The binder covers a largely hydrophobic surface of the bacterial sulfurtransferase complex subunit TusB, formed mainly by one face of a helix and a neighbouring strand, with acidic residues at its edge.

Target sequence: MLVLIKSSPDTDEGRRGLKMARDLSADIVFLQDGVYFALSEMIDGFCGTAYATEEDLALRGLRDRVNGVKVVGWEELVDMMADEEKVIGAI

Starting nanobody sequence: QVQLQESGGGLVQPGGSLRLSCAASGTIVSLYVMGWYRQAPGKERELVASITPEGIALYAESVEGRFTISRDNVKNTLYLQMNSLKPEDTAMYYCRDLKHNSWGQGTQVTVSS

Backbone model:
Amino acid sequence: MLVLIKSSPDTDEGRRGLKMARDLSADIVFLQDGVYFALSEMIDGFCGTAYATEEDLALRGLRDRVNGVKVVGWEELVDMMADEEKVIGAI
Amino acid sequence: QVQLQESGGGLVQPGGSLRLSCAASGTIVSLYVMGWYRQAPGKERELVASITPEGIALYAESVEGRFTISRDNVKNTLYLQMNSLKPEDTAMYYCRDLKHNSWGQGTQVTVSS
Repeated sequence: MLVLIKSSPDTDEGRRGLKMARDLSADIVFLQDGVYFALSEMIDGFCGTAYATEEDLALRGLRDRVNGVKVVGWEELVDMMADEEKVIGAI
Repeated sequence: QVQLQESGGGLVQPGGSLRLSCAASGTIVSLYVMGWYRQAPGKERELVASITPEGIALYAESVEGRFTISRDNVKNTLYLQMNSLKPEDTAMYYCRDLKHNSWGQGTQVTVSS
């Protein structure tokens, strides 16, 4: 199961999305402003796999600042979604 | 077993619109992640748009806001609405069933004055 988060860590939507992914034991993908989660301690202790898109990181100048996430291309993300039983989002 | 047939390509002026269709058999377009890809001469094939069974659509940045992926589950057909076309959109367009890794034969889109 994948949960897609497009909202930043300083929004209620982004924080609730992370909580949802934890509660569901899902893997999580950060898109758009959601990639700012890759720079925060807010994913510490996350048991699933966390991903962030290369394209969204590059657009924001964050590529060299990621921590605790796997960086994936957007085509790779779509291939991942094709293999998942369920995708939720984008939140 | 999966068969995908694209149609609706053609020659169009810059700023014009086209609607591509992908008729499917041996699969159901609402059950699997479906995608539109394009290949311009001398370039690698690239993903343009995708849609999940849940209806989540993602787009390449270069087409965001101009292209819309959709489907008609009764006709078992995938669509790509292409607006505000640019010469850079000139390519062979393919639909793909990503679960089965199945491709259509493609339809040519040419954007030229």

The target helix presents Trp74, Val78, Asp79, Met81 and Ala82, and the strand presents Val87. Numbering is sequential along each chain and follows no antibody scheme. All structures and binding outcomes here are computational estimates, and none has been measured. Each candidate makes two binder mutations in the parent, the best design up to that point.

## Candidate 1: positions 33 and 54

Alanine in place of Val33, with proline in place of Glu54, is a large predicted loss for binding. In the parent, Val33 rests against target Met81 and Ala82, and Glu54 hydrogen-bonds to the backbone of target Val87. The candidate has no reliable modelled position, perhaps because alanine covers less helix and proline cannot reproduce that bond.

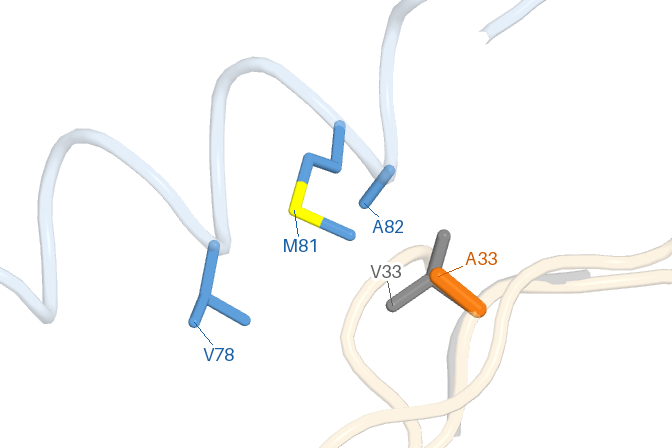
Alanine in place of Val33 near target Val78, Met81 and Ala82, with the old side chain gray, the new one orange and target residues blue. Only one of the repeated predictions is pictured each time, with dashes for its possible hydrogen bonds; the description keeps to bonds found in a majority of the models.

## Candidate 2: positions 58 and 99

Should the binder carry aspartate in place of Leu58 and asparagine in place of Lys99, its predicted affinity falls sharply. Leu58 lies against target Trp74 and Met81, whereas Lys99 only grazes target Ala82. The new contacts are uncertain, but burying a charge at position 58 seems the likelier cost.

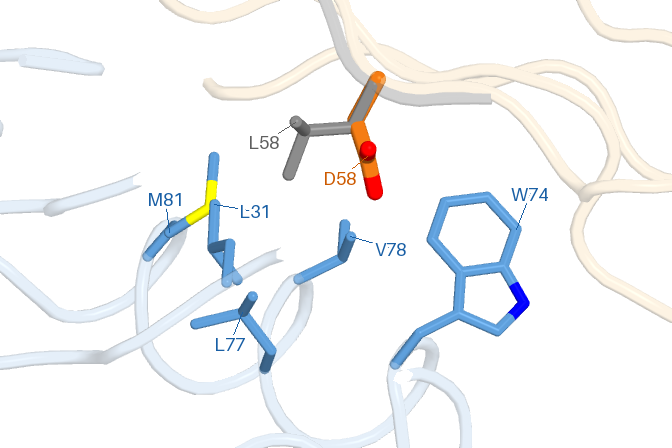
Aspartate in place of Leu58, overlaid on the parent's pose, near target Trp74, Leu77 and Met81.

## Candidate 3: positions 52 and 96

Per the model, valine in place of Thr52, with serine in place of Arg96, probably lowers affinity greatly. Thr52 contacts target Met81, and Arg96 forms a salt bridge with target Asp79. Serine is short and uncharged, which may explain why no dependable complex emerges, although the valine could also contribute.

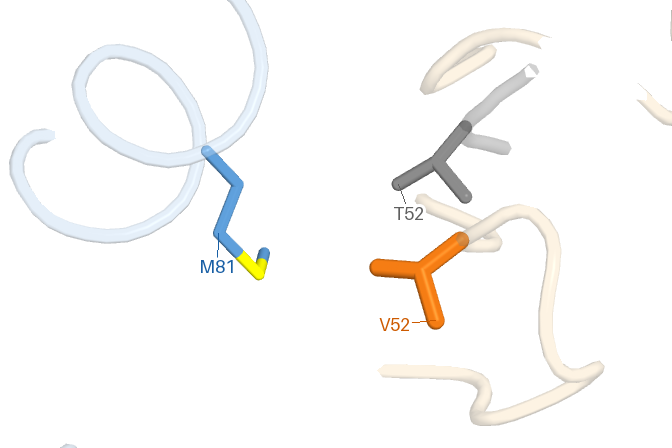
Valine in place of Thr52, beside target Met81.

## Candidate 4: positions 50 and 59

Much weaker binding is computed for lysine in place of Ser50 with tryptophan in place of Tyr59. The small Ser50 sits against target Val78, while Tyr59 only brushes target Trp74. The candidate's placement is unresolved; a long, charged lysine plausibly fits poorly against the hydrophobic helix.

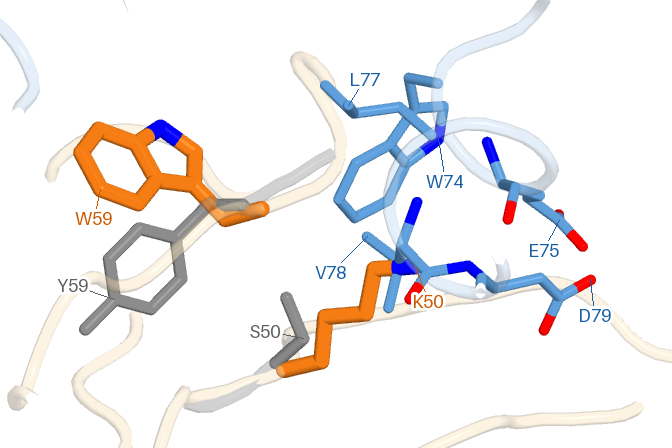
Lysine in place of Ser50 and tryptophan in place of Tyr59, overlaid on the parent's pose, near target Trp74 and Val78.

## Candidate 5: positions 58 and 96

With alanine in place of Leu58 and methionine in place of Arg96, the binder is expected to bind far less strongly. Alanine shortens the side chain that meets target Trp74 and Met81, and methionine removes the charge paired with target Asp79. Either change could account for the lack of a settled binding mode.

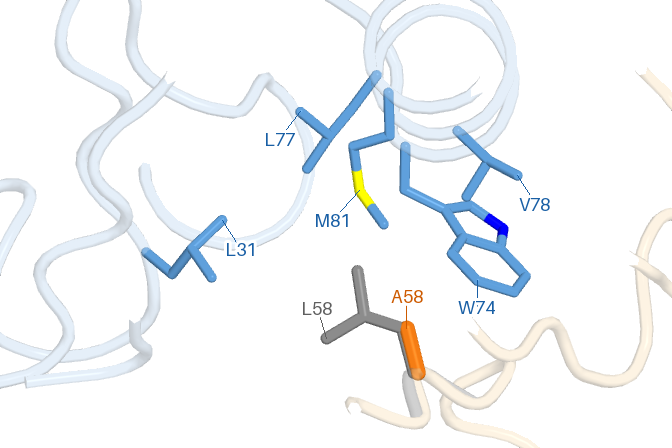
Alanine in place of Leu58, overlaid on the parent's pose, near target Trp74, Val78 and Met81.

## Candidate 6: positions 54 and 58

Tyrosine in place of Glu54, with tryptophan in place of Leu58, is a large loss for modelled binding. Neither ring can be located reliably. Tryptophan may be too bulky for leucine's space between target Trp74 and Met81, and tyrosine may forfeit the hydrogen bond to target Val87.

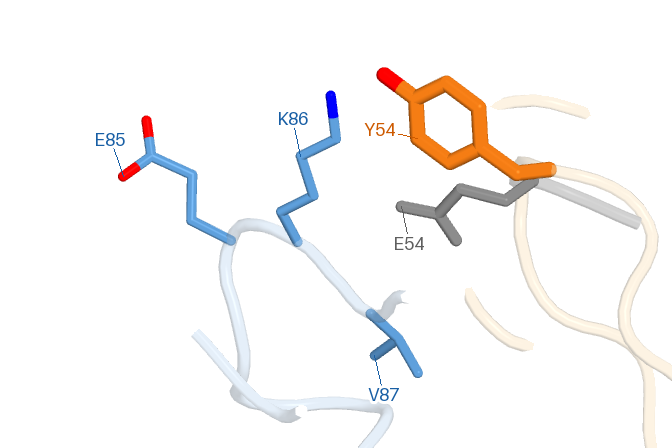
Tyrosine in place of Glu54, overlaid on the parent's pose, near target Glu85, Lys86 and Val87.

## Candidate 7: positions 54 and 58

Should the binder carry serine in place of Glu54 and valine in place of Leu58, its computed affinity drops steeply. The complex is poorly defined, but both side chains are shorter. Serine may fall short of the target Val87 backbone, and valine, though hydrophobic, may not reach target Trp74 and Met81.

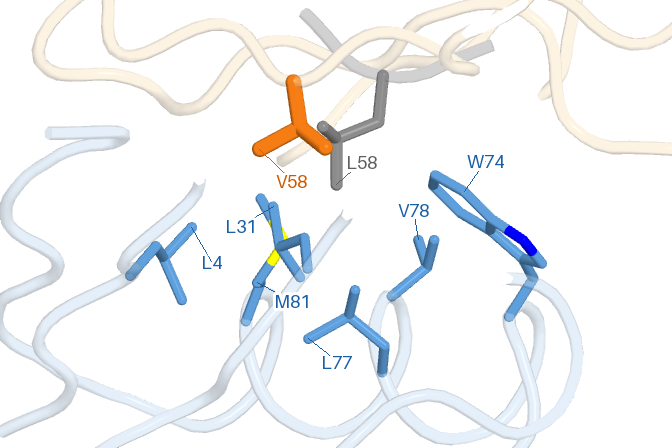
Valine in place of Leu58, near target Trp74, Leu77 and Met81.

## Candidate 8: positions 33 and 58

According to the model, methionine in place of Val33, with lysine in place of Leu58, probably cuts affinity severely. Both parent residues touch target Met81, and no trustworthy arrangement replaces theirs. Lysine would bring a charge into a nonpolar patch, while methionine's own effect cannot be separated.

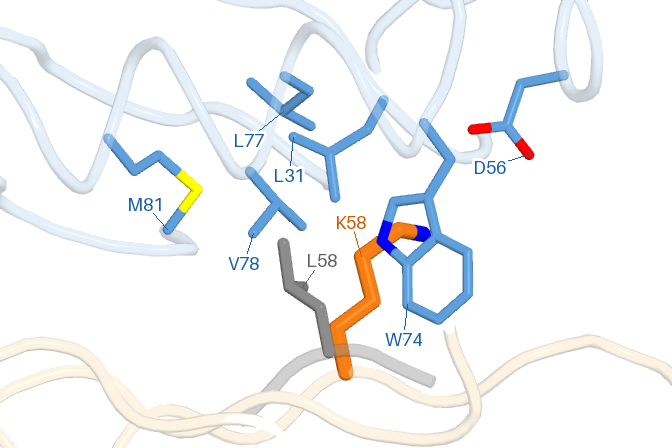
Lysine in place of Leu58, near target Asp56, Trp74 and Met81.

## Candidate 9: positions 33 and 96

The computation gives far weaker binding for histidine in place of Val33 with valine in place of Arg96. Histidine would set a polar ring against target Met81 and Ala82, and valine cannot keep the salt bridge to target Asp79. With the geometry undetermined, both remain possible causes.

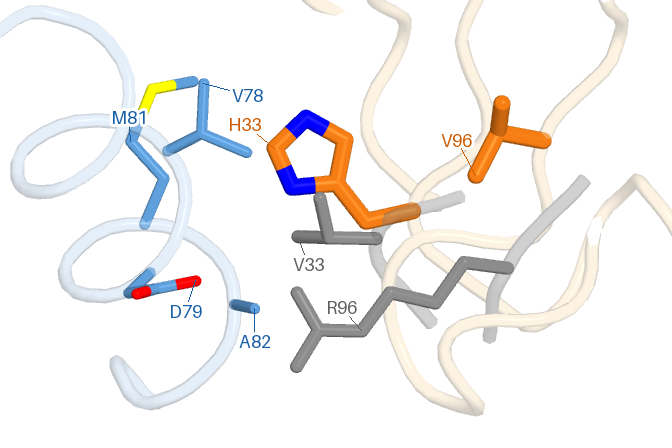
Histidine in place of Val33 and valine in place of Arg96, near target Asp79, Met81 and Ala82.

## Candidate 10: positions 56 and 96

Given asparagine in place of Ile56 and valine in place of Arg96, the binder is predicted to bind much less strongly. Ile56 lies along target Val87, Ile88 and Gly89. The candidate finds no clear position, possibly because asparagine weakens this nonpolar contact while valine gives up the pairing with target Asp79.

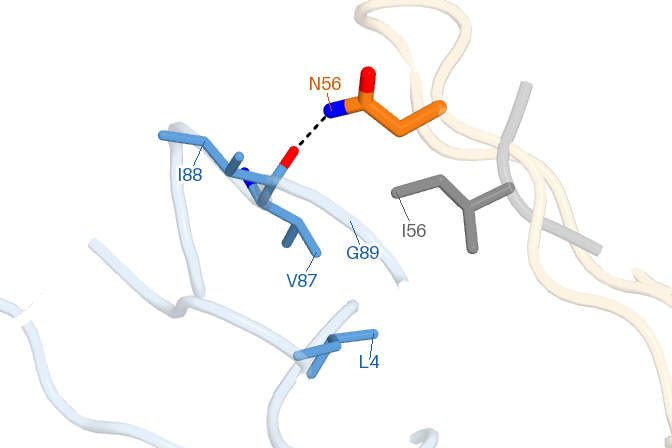
Asparagine in place of Ile56, near target Val87, Ile88 and Gly89.

## Candidate 11: positions 33 and 98

Leucine in place of Val33, with tryptophan in place of Leu98, is a predicted gain for binding. Leu33 keeps the contacts with target Met81 and Ala82 and also reaches Val78. Trp98 still covers target Val78 and Ala82, and adds a hydrogen bond to Asp79, for which leucine's side chain has no donor.

Elsewhere, binder Tyr32 meets target Ala82 and binder Leu58 meets target Leu77, while binder Glu54 loses its bond to target Val87. Fuller coverage of the helix plausibly explains the gain, though neither mutation can be credited alone. This candidate becomes the parent.

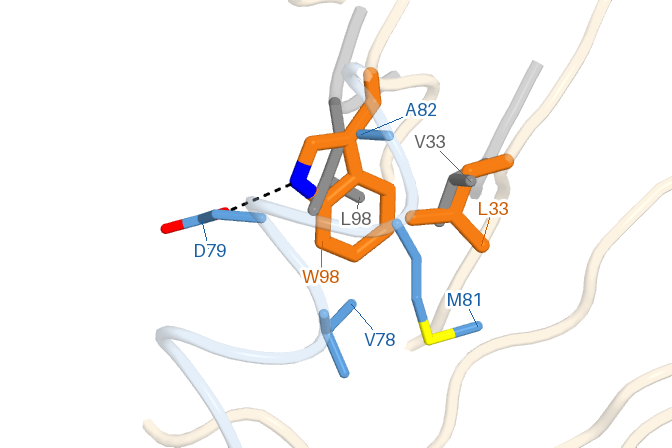
Tryptophan in place of Leu98 and leucine in place of Val33, near target Val78, Asp79, Met81 and Ala82.

## Candidate 12: positions 56 and 98

Should the binder carry asparagine in place of Ile56 and methionine in place of Trp98, its expected affinity falls sharply. Methionine's side chain cannot donate the hydrogen bond to target Asp79, and asparagine again puts a polar group by target Val87. Both explanations are tentative, since the docking is unreliable.

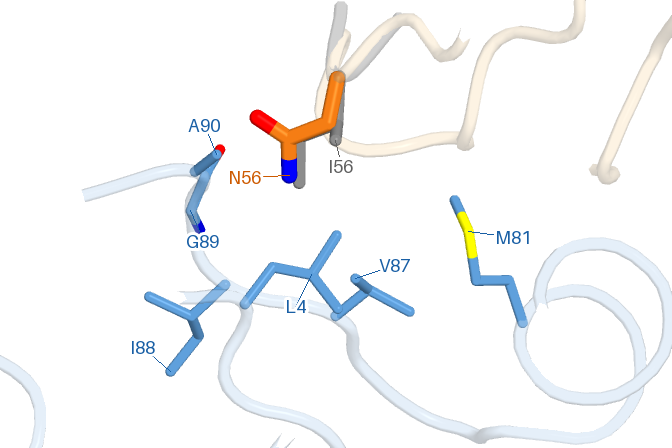
Asparagine in place of Ile56, overlaid on the parent's pose, near target Val87, Ile88 and Gly89.

## Candidate 13: positions 28 and 59

Per the model, aspartate in place of Ile28, with phenylalanine in place of Tyr59, probably boosts affinity. Position 28 has no consistent target contact before or after, and either ring at 59 only skims target Trp74. Binder Tyr32 loses its contact with target Ala82. The contacts do not explain the gain. Both mutations pass into the new parent.

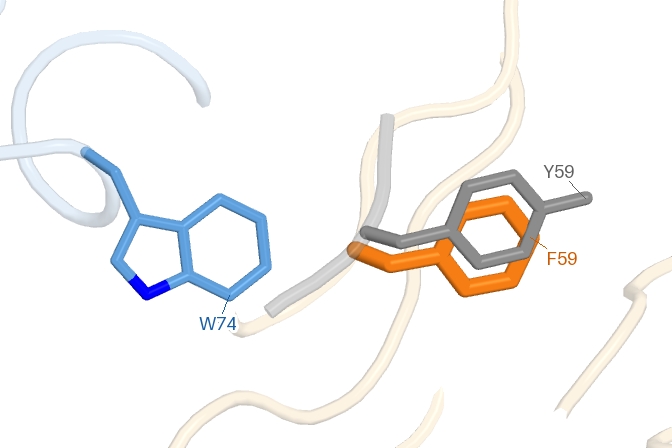
Phenylalanine in place of Tyr59, beside target Trp74.

## Candidate 14: positions 33 and 54

Far weaker binding is computed for arginine in place of Leu33 with isoleucine in place of Glu54. Leu33 nestles among target Val78, Met81 and Ala82, whereas Glu54 in this parent only grazes target Glu85, Lys86 and Val87. No convincing complex forms, and the large, charged arginine is the likelier cause.

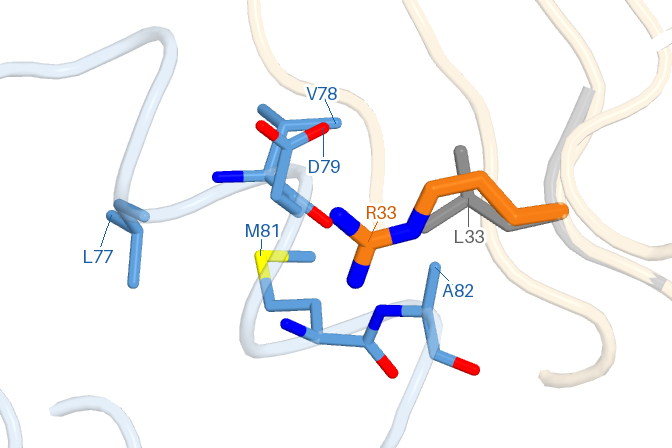
Arginine in place of Leu33, overlaid on the parent's pose, near target Val78, Met81 and Ala82.

## Candidate 15: positions 50 and 54

With tyrosine in place of Ser50 and tryptophan in place of Glu54, the binder is expected to bind much less strongly. The new contacts cannot be assigned. As with the earlier lysine, tyrosine may overfill serine's space against target Val78, although tryptophan could also disturb the strand side.

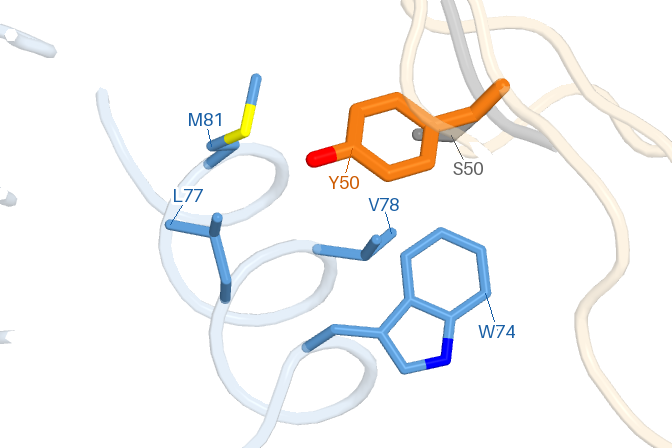
Tyrosine in place of Ser50, near target Trp74, Val78 and Met81.

## Candidate 16: positions 59 and 98

Tyrosine in place of Phe59, with valine in place of Trp98, is a large computed loss for binding. The binding mode is unclear, but earlier parents accommodate Tyr59, so suspicion falls on valine. It would cover less of target Val78 and Ala82 and lose the hydrogen bond to Asp79.

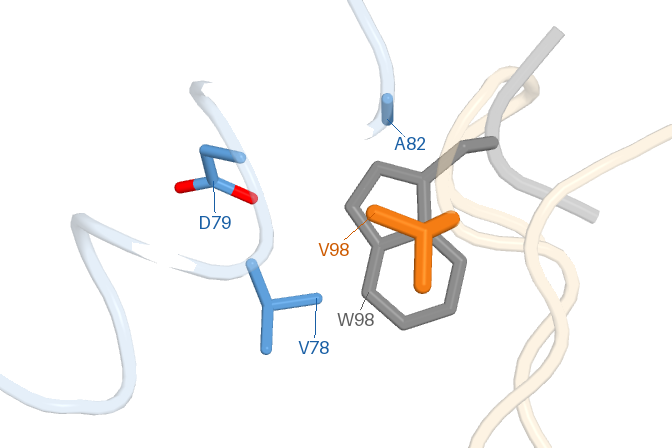
Valine in place of Trp98, near target Val78, Asp79 and Ala82.

## Candidate 17: positions 33 and 50

Should the binder carry phenylalanine in place of Leu33 and leucine in place of Ser50, its modelled affinity drops greatly. Both parent residues touch target Val78. Enlarging them together may crowd the helix despite the matching hydrophobic chemistry, and the model finds no secure fit.

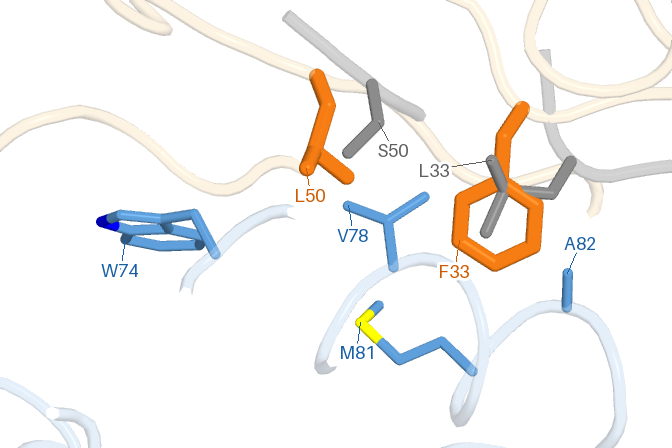
Phenylalanine in place of Leu33 and leucine in place of Ser50, near target Trp74, Val78, Met81 and Ala82.

## Candidate 18: positions 56 and 59

In the model, valine in place of Ile56, with aspartate in place of Phe59, probably raises affinity. Val56 keeps contact with target Val87 and Gly89 but not Ile88, and Asp59, like phenylalanine, hardly meets target Trp74. Binder Glu54 regains its hydrogen bond to the target Val87 backbone. The smaller valine may let this loop settle against the strand, though its effect is not isolated. Both mutations are carried forward.

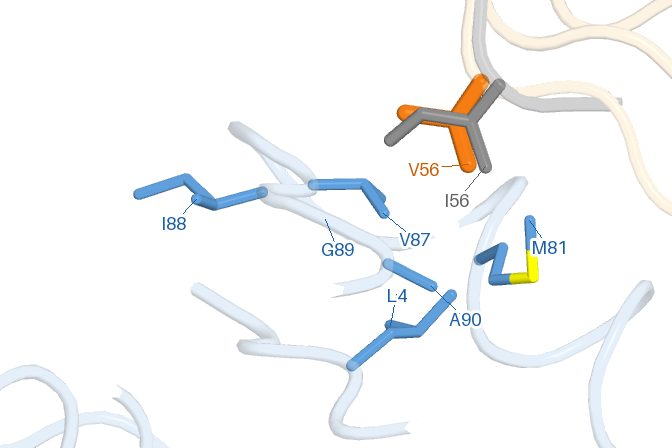
Valine in place of Ile56, near target Val87, Ile88 and Gly89.

## Candidate 19: positions 54 and 56

Much weaker binding is computed for valine in place of Glu54 with lysine in place of Val56. In the parent, Glu54 lies against target Lys86 and Val87 and bonds to the latter's backbone. Valine's side chain cannot make that bond, and lysine would put a charge by target Val87 and Gly89. Either may explain the ill-defined complex.

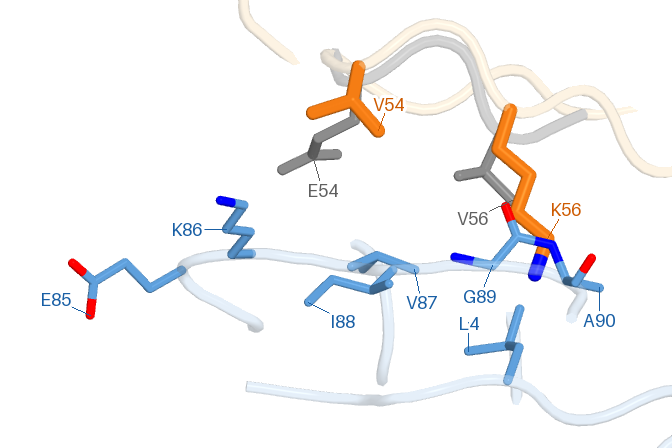
Lysine in place of Val56 and valine in place of Glu54, overlaid on the parent's pose, near target Lys86, Val87 and Gly89.

## The final design and the target's preferences

Candidate 18 is the best design overall, with far better predicted binding than the start. It carries Asp28, Leu33, Val56, Asp59 and Trp98.

Final sequence: QVQLQESGGGLVQPGGSLRLSCAASGTDVSLYLMGWYRQAPGKERELVASITPEGVALDAESVEGRFTISRDNVKNTLYLQMNSLKPEDTAMYYCRDWKHNSWGQGTQVTVSS

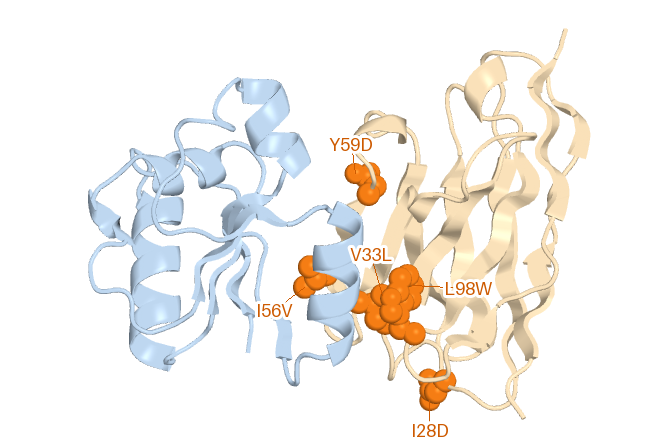
The final complex, with the target pale blue, the binder pale orange and side chains that differ from the start as orange spheres.

Because the mutations come in pairs, preferences at single positions are inferences. Over the target helix, the predictions favor closely fitted hydrophobic side chains: leucine at binder position 33 against target Val78, Met81 and Ala82, and leucine at 58 against target Trp74 and Met81. They favor a small residue at 50 and tryptophan at 98, which combines nonpolar coverage with a hydrogen bond to target Asp79. The binder's framework residues Leu47 and Ala60, never varied, also contact target Trp74.

Along the target strand, the predictions favor glutamate at binder position 54 for the backbone hydrogen bond and a compact hydrophobic residue at 56. Binder positions 28 and 59 make little or no contact and accept aspartate. Keeping binder Arg96 appears prudent, since every candidate replacing it fares far worse, although its salt bridge is not among the final contacts. The predictions disfavor charge at 33, 56 or 58, bulk at 50, a change of size at 58, and smaller nonpolar replacements for Trp98.